The target is a recombinase family protein from Kitasatospora, possibly just one domain of it. The site is a mostly helical surface, bordered by loops and a strand, and the binder set against it is a 64-residue minibinder.

Target sequence: MTLSPARARAAIYLRCYPYDRWEMLSQLHALQDHAAALGLACPRVLIDSVGSSCLERAGLRSLLAMAAAGDVDTVLVPGPWAFSLDEPTARSVAGFLHSTGAQVVELPRGLCAA

Starting binder: NSSDEKELRKFARKIAKEFYGKISPKNVEIAVELAIELLKRGKSLKLAKALIKINLILIASDAQ

Predicted complex (target, then binder):
């Protein structure tokens, strides 16, 4: 047991569309396992499961606000596509997170990550 | 301070114009409100502007 775990300043972000409970849980467990391997206890889990986030993705907006406020310093995602399927937009999100001092951690390239 | 808030609103409107028709006035105001909270927590104007910009980019990207 850990009496003084590092305060969890990590967040897991997932975007699961089309929704597939099995795939979502598989990615979540992989990210939670990876966070534990890095010594990151109890990451906050933020999930967007809408097909079109035509106005907002509440999970992503919360993540950005938390990072900007200094409340999160590590963001775990399965890959950059979680932020956006549009590559320049995904890069902009990653760039913003880096500018807040947060790091973005992707799952290691694994054969079972897909 | 109110001078910084005025600057954030001016900045948000400028960015929103670049995405003509893709960002509603309501969403511009939400982005500004989120950035004002950063100022209240002592974060820099530069960071507050960055939060506005990324939120507006994301909103516009969803409107495609």

The structures and every effect on binding described here come from computation, not from experiment.

In the starting model, binder helix 3 lays Leu51, Ile54 and Leu58 across a hydrophobic patch formed by target Leu60, Leu64, Val93 and Phe96. A salt bridge lies to either side, from binder Arg41 to target Asp71 and from binder Asp62 to target Arg57. All substitutions are in the binder, and each variant is compared with the parent sequence, the best design up to that point.

After p.Arg41Asn + p.Asp62Val, the binder is predicted to hold the target more loosely than the parent sequence does. Asn41, in helix 2, loses the salt bridge to target Asp71 and the hydrogen bond to the Ala69 backbone. Val62 only grazes target Ser52 and Ser53 instead of pairing with Arg57. The missing charge pairs are the likely cost, though we cannot separate their shares.

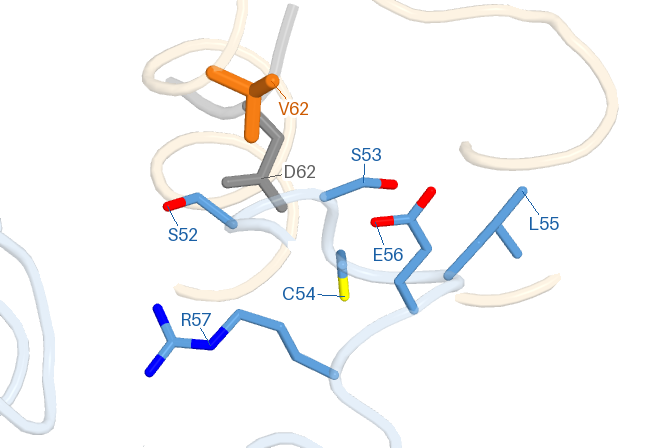
p.Asp62Val near target Ser52, Ser53 and Arg57, with the old side chain gray, the new one orange and target residues blue. Only one of the repeated predictions is pictured each time, with dashes for its possible hydrogen bonds; a bond that most other predictions lack is treated as absent in the text.

If p.Lys43Met + p.Leu58Met is engineered in, the target is expected to find the binder a far looser partner. Met43, in the loop before helix 3, touches target Ala68 instead of Ala69, while Met58 keeps target Leu60 and Val93 and adds Cys54. Nearby packing shifts, with binder Ile54 leaving target Leu64, but the contacts do not readily explain so large a drop.

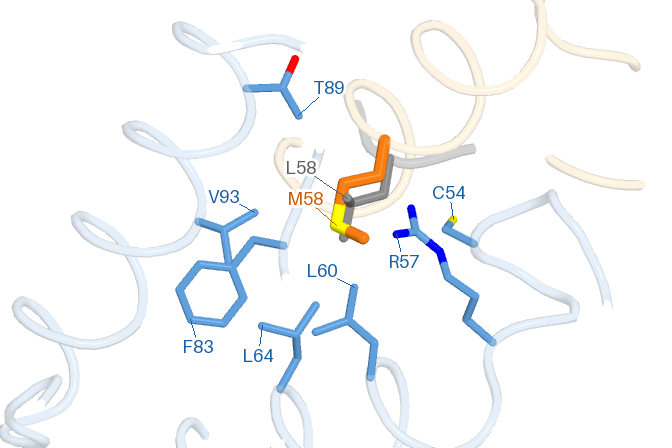
p.Leu58Met with target Cys54, Leu60 and Val93.

The p.Arg41Lys + p.Ile54Phe pair severely compromises predicted affinity, and no reliable binding mode emerges. Binder Ile54 normally sits among target Leu64, Ser92, Val93 and Phe96, where a rigid ring may be too bulky. Lysine could also be an imperfect stand-in for the arginine facing target Asp71.

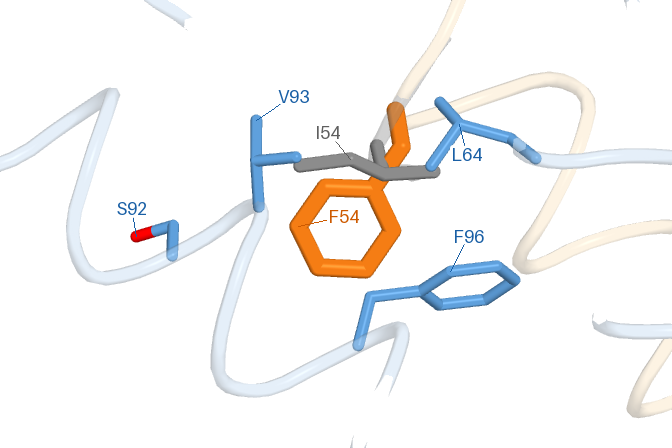
p.Ile54Phe with target Leu64, Ser92, Val93 and Phe96.

Our model estimates that p.Leu51Ile + p.Asn55His diminishes binding. Ile51 keeps target Phe96 but loses Leu64, which His55 now touches. Binder Ile54 also loses that leucine, and binder Arg41 its salt bridge. Isoleucine branches closer to the backbone than leucine, so it may fit this patch less well despite being just as hydrophobic.

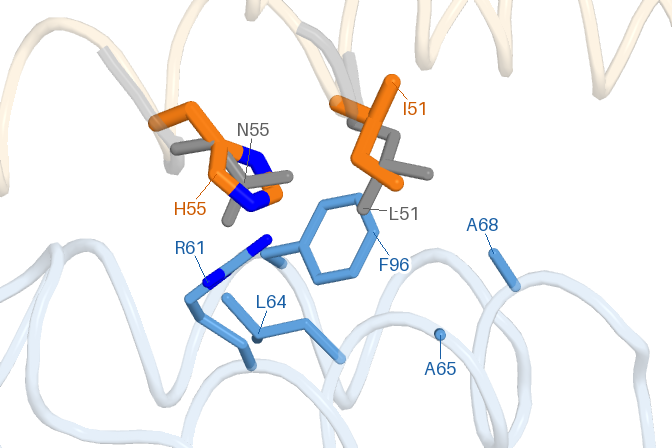
p.Leu51Ile + p.Asn55His with target Arg61, Leu64 and Phe96.

After p.Leu47Arg, the modelled binder grips the target more tightly than the parent sequence does. Leu47, early in helix 3, simply rested against target Ala68. Arginine preserves that contact, reaches target Thr100 and hydrogen-bonds to the Ala68 backbone, while binder Lys43 gains a bond to the backbone of Ala69. Carbonyls at the end of a helix often lack partners, which probably suits a long, positively charged donor. This variant becomes the parent sequence.

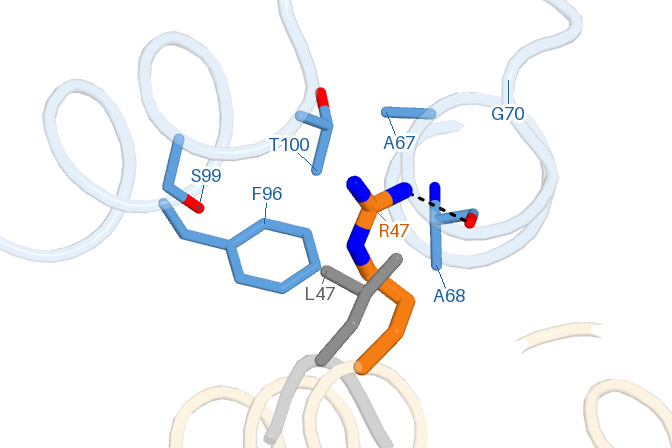
p.Leu47Arg with target Ala68, Phe96 and Thr100.

With p.Asn27Glu + p.Ile59Ala + p.Ser61Ala built in, the target should find the binder a tighter partner, by the computed estimate. Glu27, in helix 2, touches target Leu55 as asparagine did. Ala59 gives up most of isoleucine's contact with target Cys54 and Leu55, and Ala61 stays against target Thr89 without serine's hydrogen bond. These losses do not explain a gain, though alanine's preference for helices might. All three substitutions are carried forward.

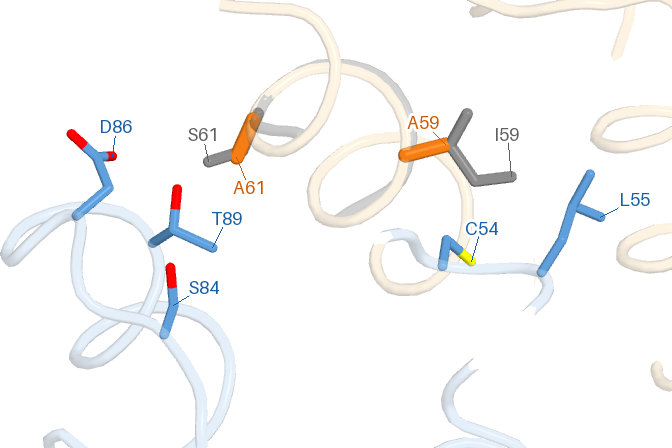
p.Ser61Ala and p.Ile59Ala with target Cys54, Leu55 and Thr89.

The p.Ala50Leu + p.Leu51Val combination sharply reduces predicted affinity. Leu50 finds only target Phe96, which alanine already touched. Val51 retains that ring but loses target Leu64, Ala65 and Ala68, and farther along helix 3, Asp62 loses its salt bridge. Extra bulk at one position apparently cannot replace reach at the next.

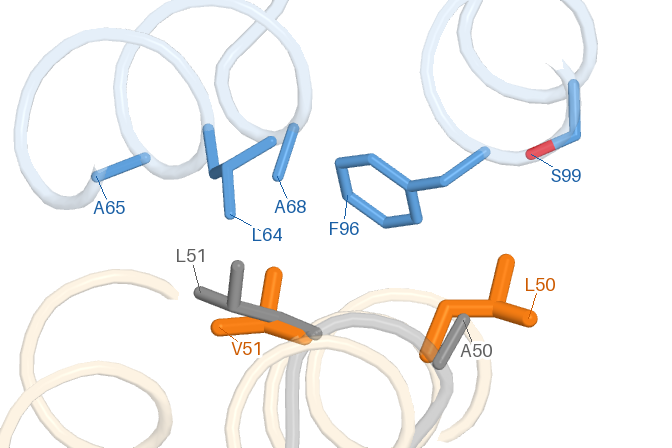
p.Leu51Val and p.Ala50Leu with target Leu64, Ala65, Ala68 and Phe96.

Our model indicates that p.Arg41Leu + p.Ile54Thr weakens binding. Leu41 cannot pair with target Asp71 and only brushes Ala69. Thr54 holds target Val93 and Phe96 but lets go of Leu64 and Ser92, and it brings a hydroxyl into largely nonpolar surroundings. Either change could account for the loss.

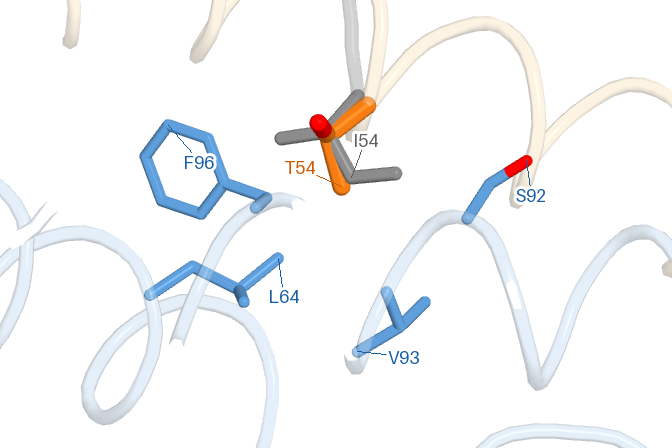
p.Ile54Thr with target Leu64, Ser92, Val93 and Phe96.

After p.Lys26Tyr + p.Leu58Tyr, the binder is predicted to hold on about as tightly as the parent sequence. Tyr26 meets target Leu55, where lysine had no lasting contact. Tyr58 keeps leucine's partners, adds target Arg57 and Ser84, and hydrogen-bonds to the Phe83 backbone. Binder Glu27 also pairs with target Arg57 and Arg61. There is evidently room for a ring at binder position 58, but the richer interface brings no clear benefit and the pair is not kept.

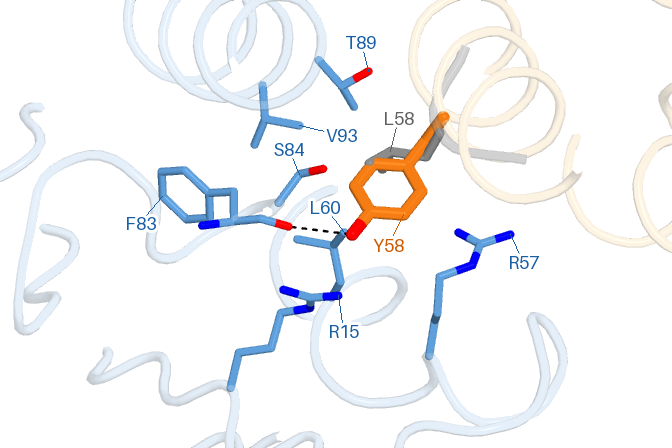
p.Leu58Tyr with target Arg57, Leu60, Phe83 and Ser84.

If p.Arg47Lys + p.Asp62Gln is introduced, the target is expected to find a looser partner. Lys47 scarcely reaches target Ala68, losing both the backbone bond and Thr100, so positive charge alone does not reproduce arginine's contacts. Gln62 still touches target Cys54 but forfeits the hydrogen bond to its backbone and the salt bridge to Arg57.

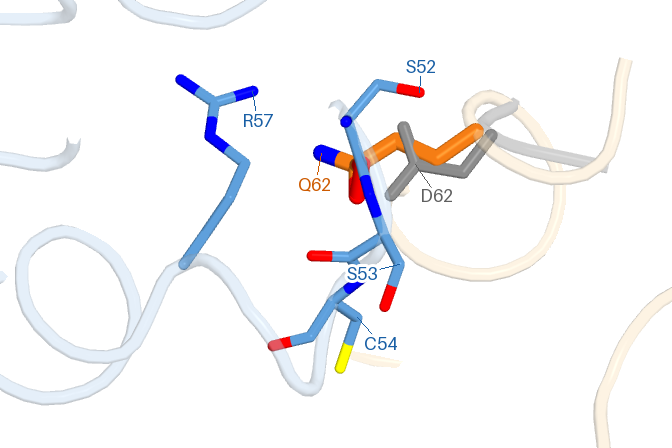
p.Asp62Gln with target Ser53, Cys54 and Arg57.

The p.Val32Ile + p.Leu58Val pair boosts predicted affinity. Position 32, in helix 2, has no steady contact with the target before or after. Val58 keeps target Leu60, gives up Thr89 and Val93, and meets Arg57. Meanwhile binder Ile30, Ile57 and Asp62 settle against target Arg61, Thr89 and Arg57, respectively. The smaller side chain may let the helices seat differently, or Ile32 may act within the binder's fold. Both substitutions join the parent sequence.

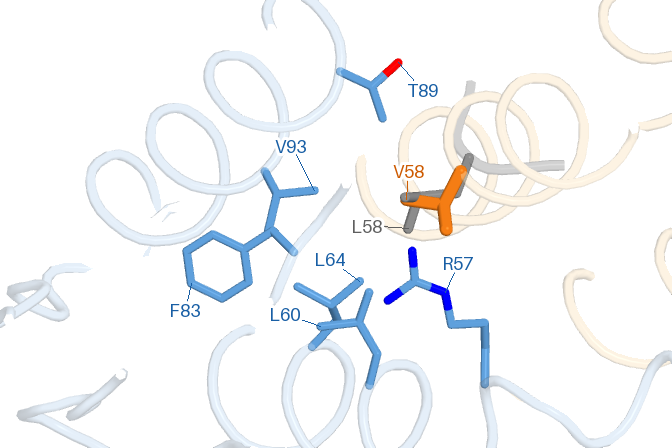
p.Leu58Val with target Arg57, Leu60, Thr89 and Val93.

Our model estimates that p.Arg47Ala + p.Leu51Ile + p.Asp62Gln greatly diminishes binding. Ala47 falls out of contact, and Ile51 again misses target Leu64. Gln62 hydrogen-bonds to target Arg57, but aspartate had formed salt bridges with both Arg57 and Arg15. New charge pairs from binder Glu27 do not appear to offset these losses along helix 3.

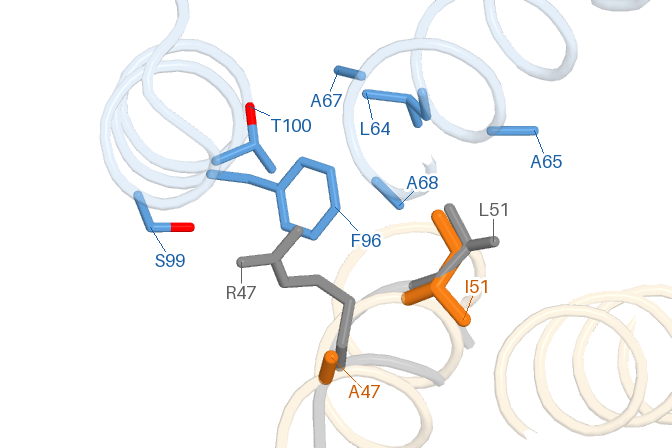
p.Leu51Ile and p.Arg47Ala with target Leu64, Ala68, Phe96 and Thr100.

After p.Arg47Phe + p.Val58Gln + p.Asp62Met, the modelled hold is looser than that of the parent sequence. Phe47 covers target Ala68 and Thr100 but cannot donate a hydrogen bond, and Met62 lies against target Arg15 and Arg57 without balancing their charge. Gln58 adds hydrogen bonds to target Arg57 and the Phe83 backbone, while binder Ile54 loses target Leu64. The result suggests that positions 47 and 62 need polar chemistry as well as surface contact.

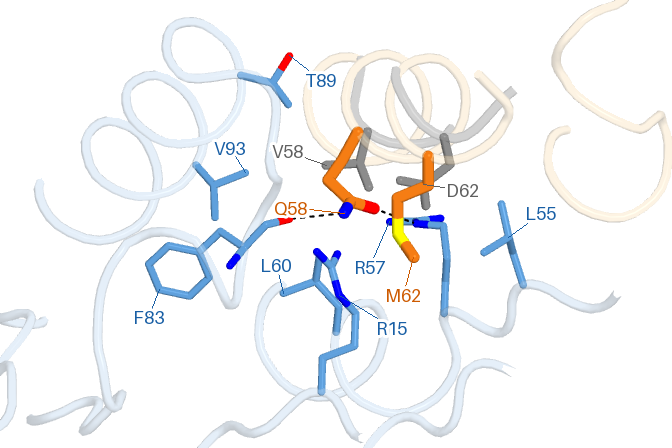
p.Val58Gln and p.Asp62Met with target Arg15, Arg57, Leu60 and Phe83.

If p.Ile54Val is made alone, the target is predicted to find an essentially unchanged partner. Valine loses target Ser92 but keeps Leu64, Val93 and Phe96. Unlike the similarly sized threonine, it is fully nonpolar, which suggests that these hydrophobic contacts are the ones that matter. The parent sequence keeps Ile54.

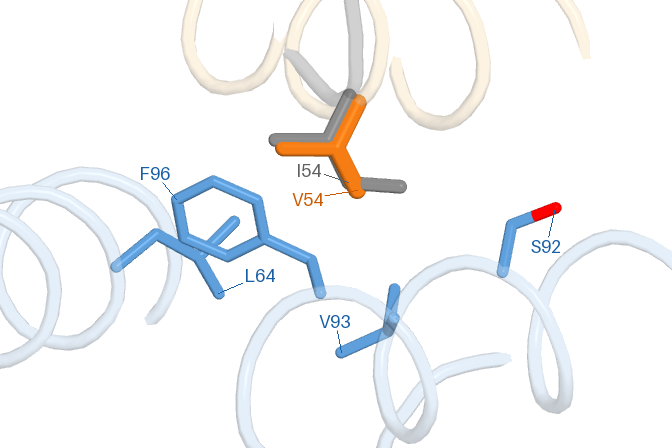
p.Ile54Val with target Leu64, Ser92, Val93 and Phe96.

The p.Ile57Leu substitution largely spares predicted affinity. Isoleucine, in helix 3, rests on target Thr89, whereas leucine only skims Thr89 and Ser92. This contact seems to contribute little, and the parent sequence stays as it is.

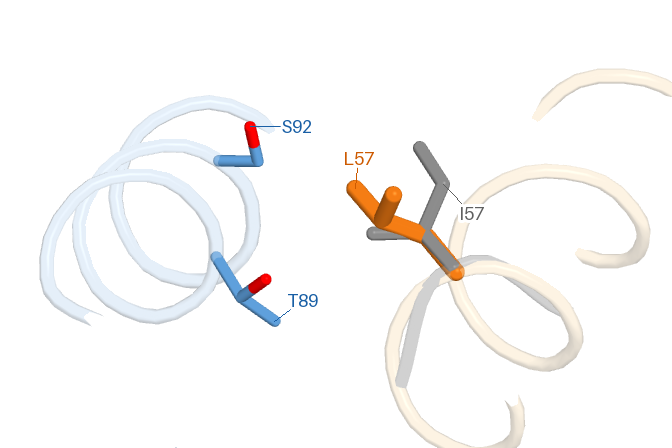
p.Ile57Leu with target Thr89 and Ser92.

Our model predicts that p.Lys43Arg + p.Leu51Ala + p.Asp62Asn drastically weakens binding, and it finds no convincing complex. Judging from the parent sequence, Ala51 would leave a gap over target Leu64, Ala65 and Phe96, and Asn62 would remove the charge facing target Arg15 and Arg57. Whether Arg43 could keep the bond to the target's Ala69 backbone is unknown.

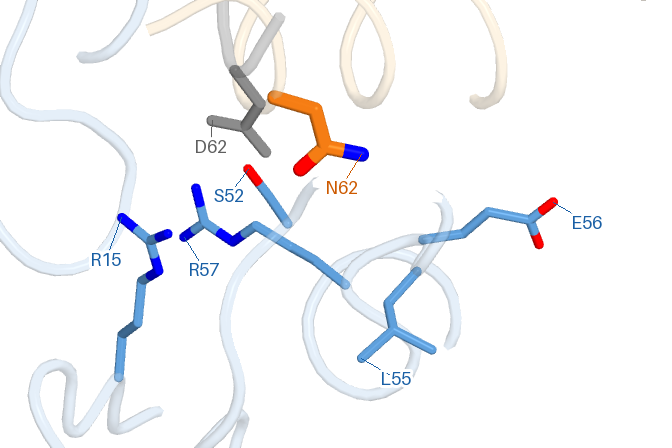
p.Asp62Asn with target Arg15 and Arg57.

After p.Glu27Val + p.Leu38Trp + p.Ala50Val, the binder is expected to hold far more loosely, with no dependable placement on the target. In the parent sequence, binder Glu27 touches target Cys54, Leu38 lies against Ala68 and Ala69, and Ala50 meets Phe96. Alanines leave the target's helix backbone close to the surface, so tryptophan may have little room, though the other substitutions could contribute too.

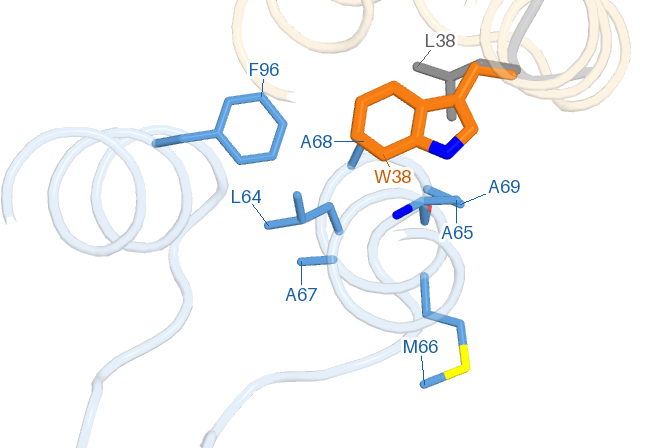
p.Leu38Trp, laid onto the earlier design's pose, with target Ala65, Ala68 and Ala69.

If p.Leu34Tyr + p.Arg41Lys + p.Lys43Pro is engineered in, the target is predicted to find a much looser partner, and the complex again cannot be modelled with confidence. Tyrosine adds bulk where binder Leu34 meets target Arg61, and lysine alters the partner of target Asp71. Proline stiffens the loop and may disrupt its hydrogen bond to target Ala69. No single cause can be picked out.

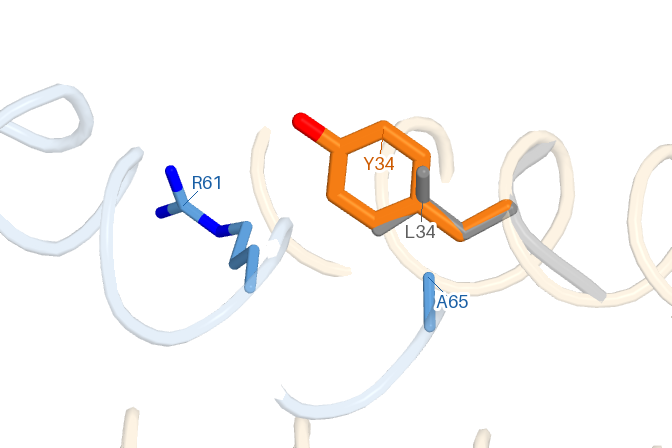
p.Leu34Tyr, laid onto the earlier design's pose, with target Arg61 and Ala65.

The best design overall carries p.Asn27Glu + p.Val32Ile + p.Leu47Arg + p.Leu58Val + p.Ile59Ala + p.Ser61Ala. It is predicted to bind far better than the starting binder, with a confidently modelled interface.

Final binder: NSSDEKELRKFARKIAKEFYGKISPKEVEIAIELAIELLKRGKSLKRAKALIKINLIVAAADAQ

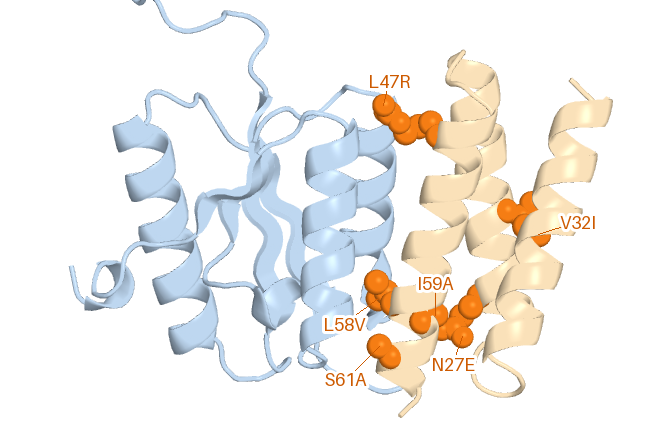
The whole final complex, with the target pale blue, the binder pale orange and side chains that differ from the start as orange spheres.

For this target, the predictions favor a helix with a close-fitting hydrophobic middle and charged ends. Binder Leu51 and either isoleucine or valine at 54 cover target Leu64, Val93 and Phe96. At one end, binder Arg47, the only gain traced to a single substitution, bonds to the target's Ala68 backbone, supported by Lys43 at Ala69 and Arg41 at Asp71. At the other, binder Asp62 answers target Arg15 and Arg57. Binder position 58 takes valine in the best design but can accommodate tyrosine, and 57 accepts either isoleucine or leucine.

The predictions argue against neutralizing binder positions 41 or 62, replacing Arg47, shortening or β-branching position 51, placing a polar or aromatic residue at 54, or enlarging 34, 38 or 50. These warnings rest on combined substitutions, so each is an inference. Additional contacts are not enough in themselves: the favored designs keep the central patch covered and the polar groups on either side paired.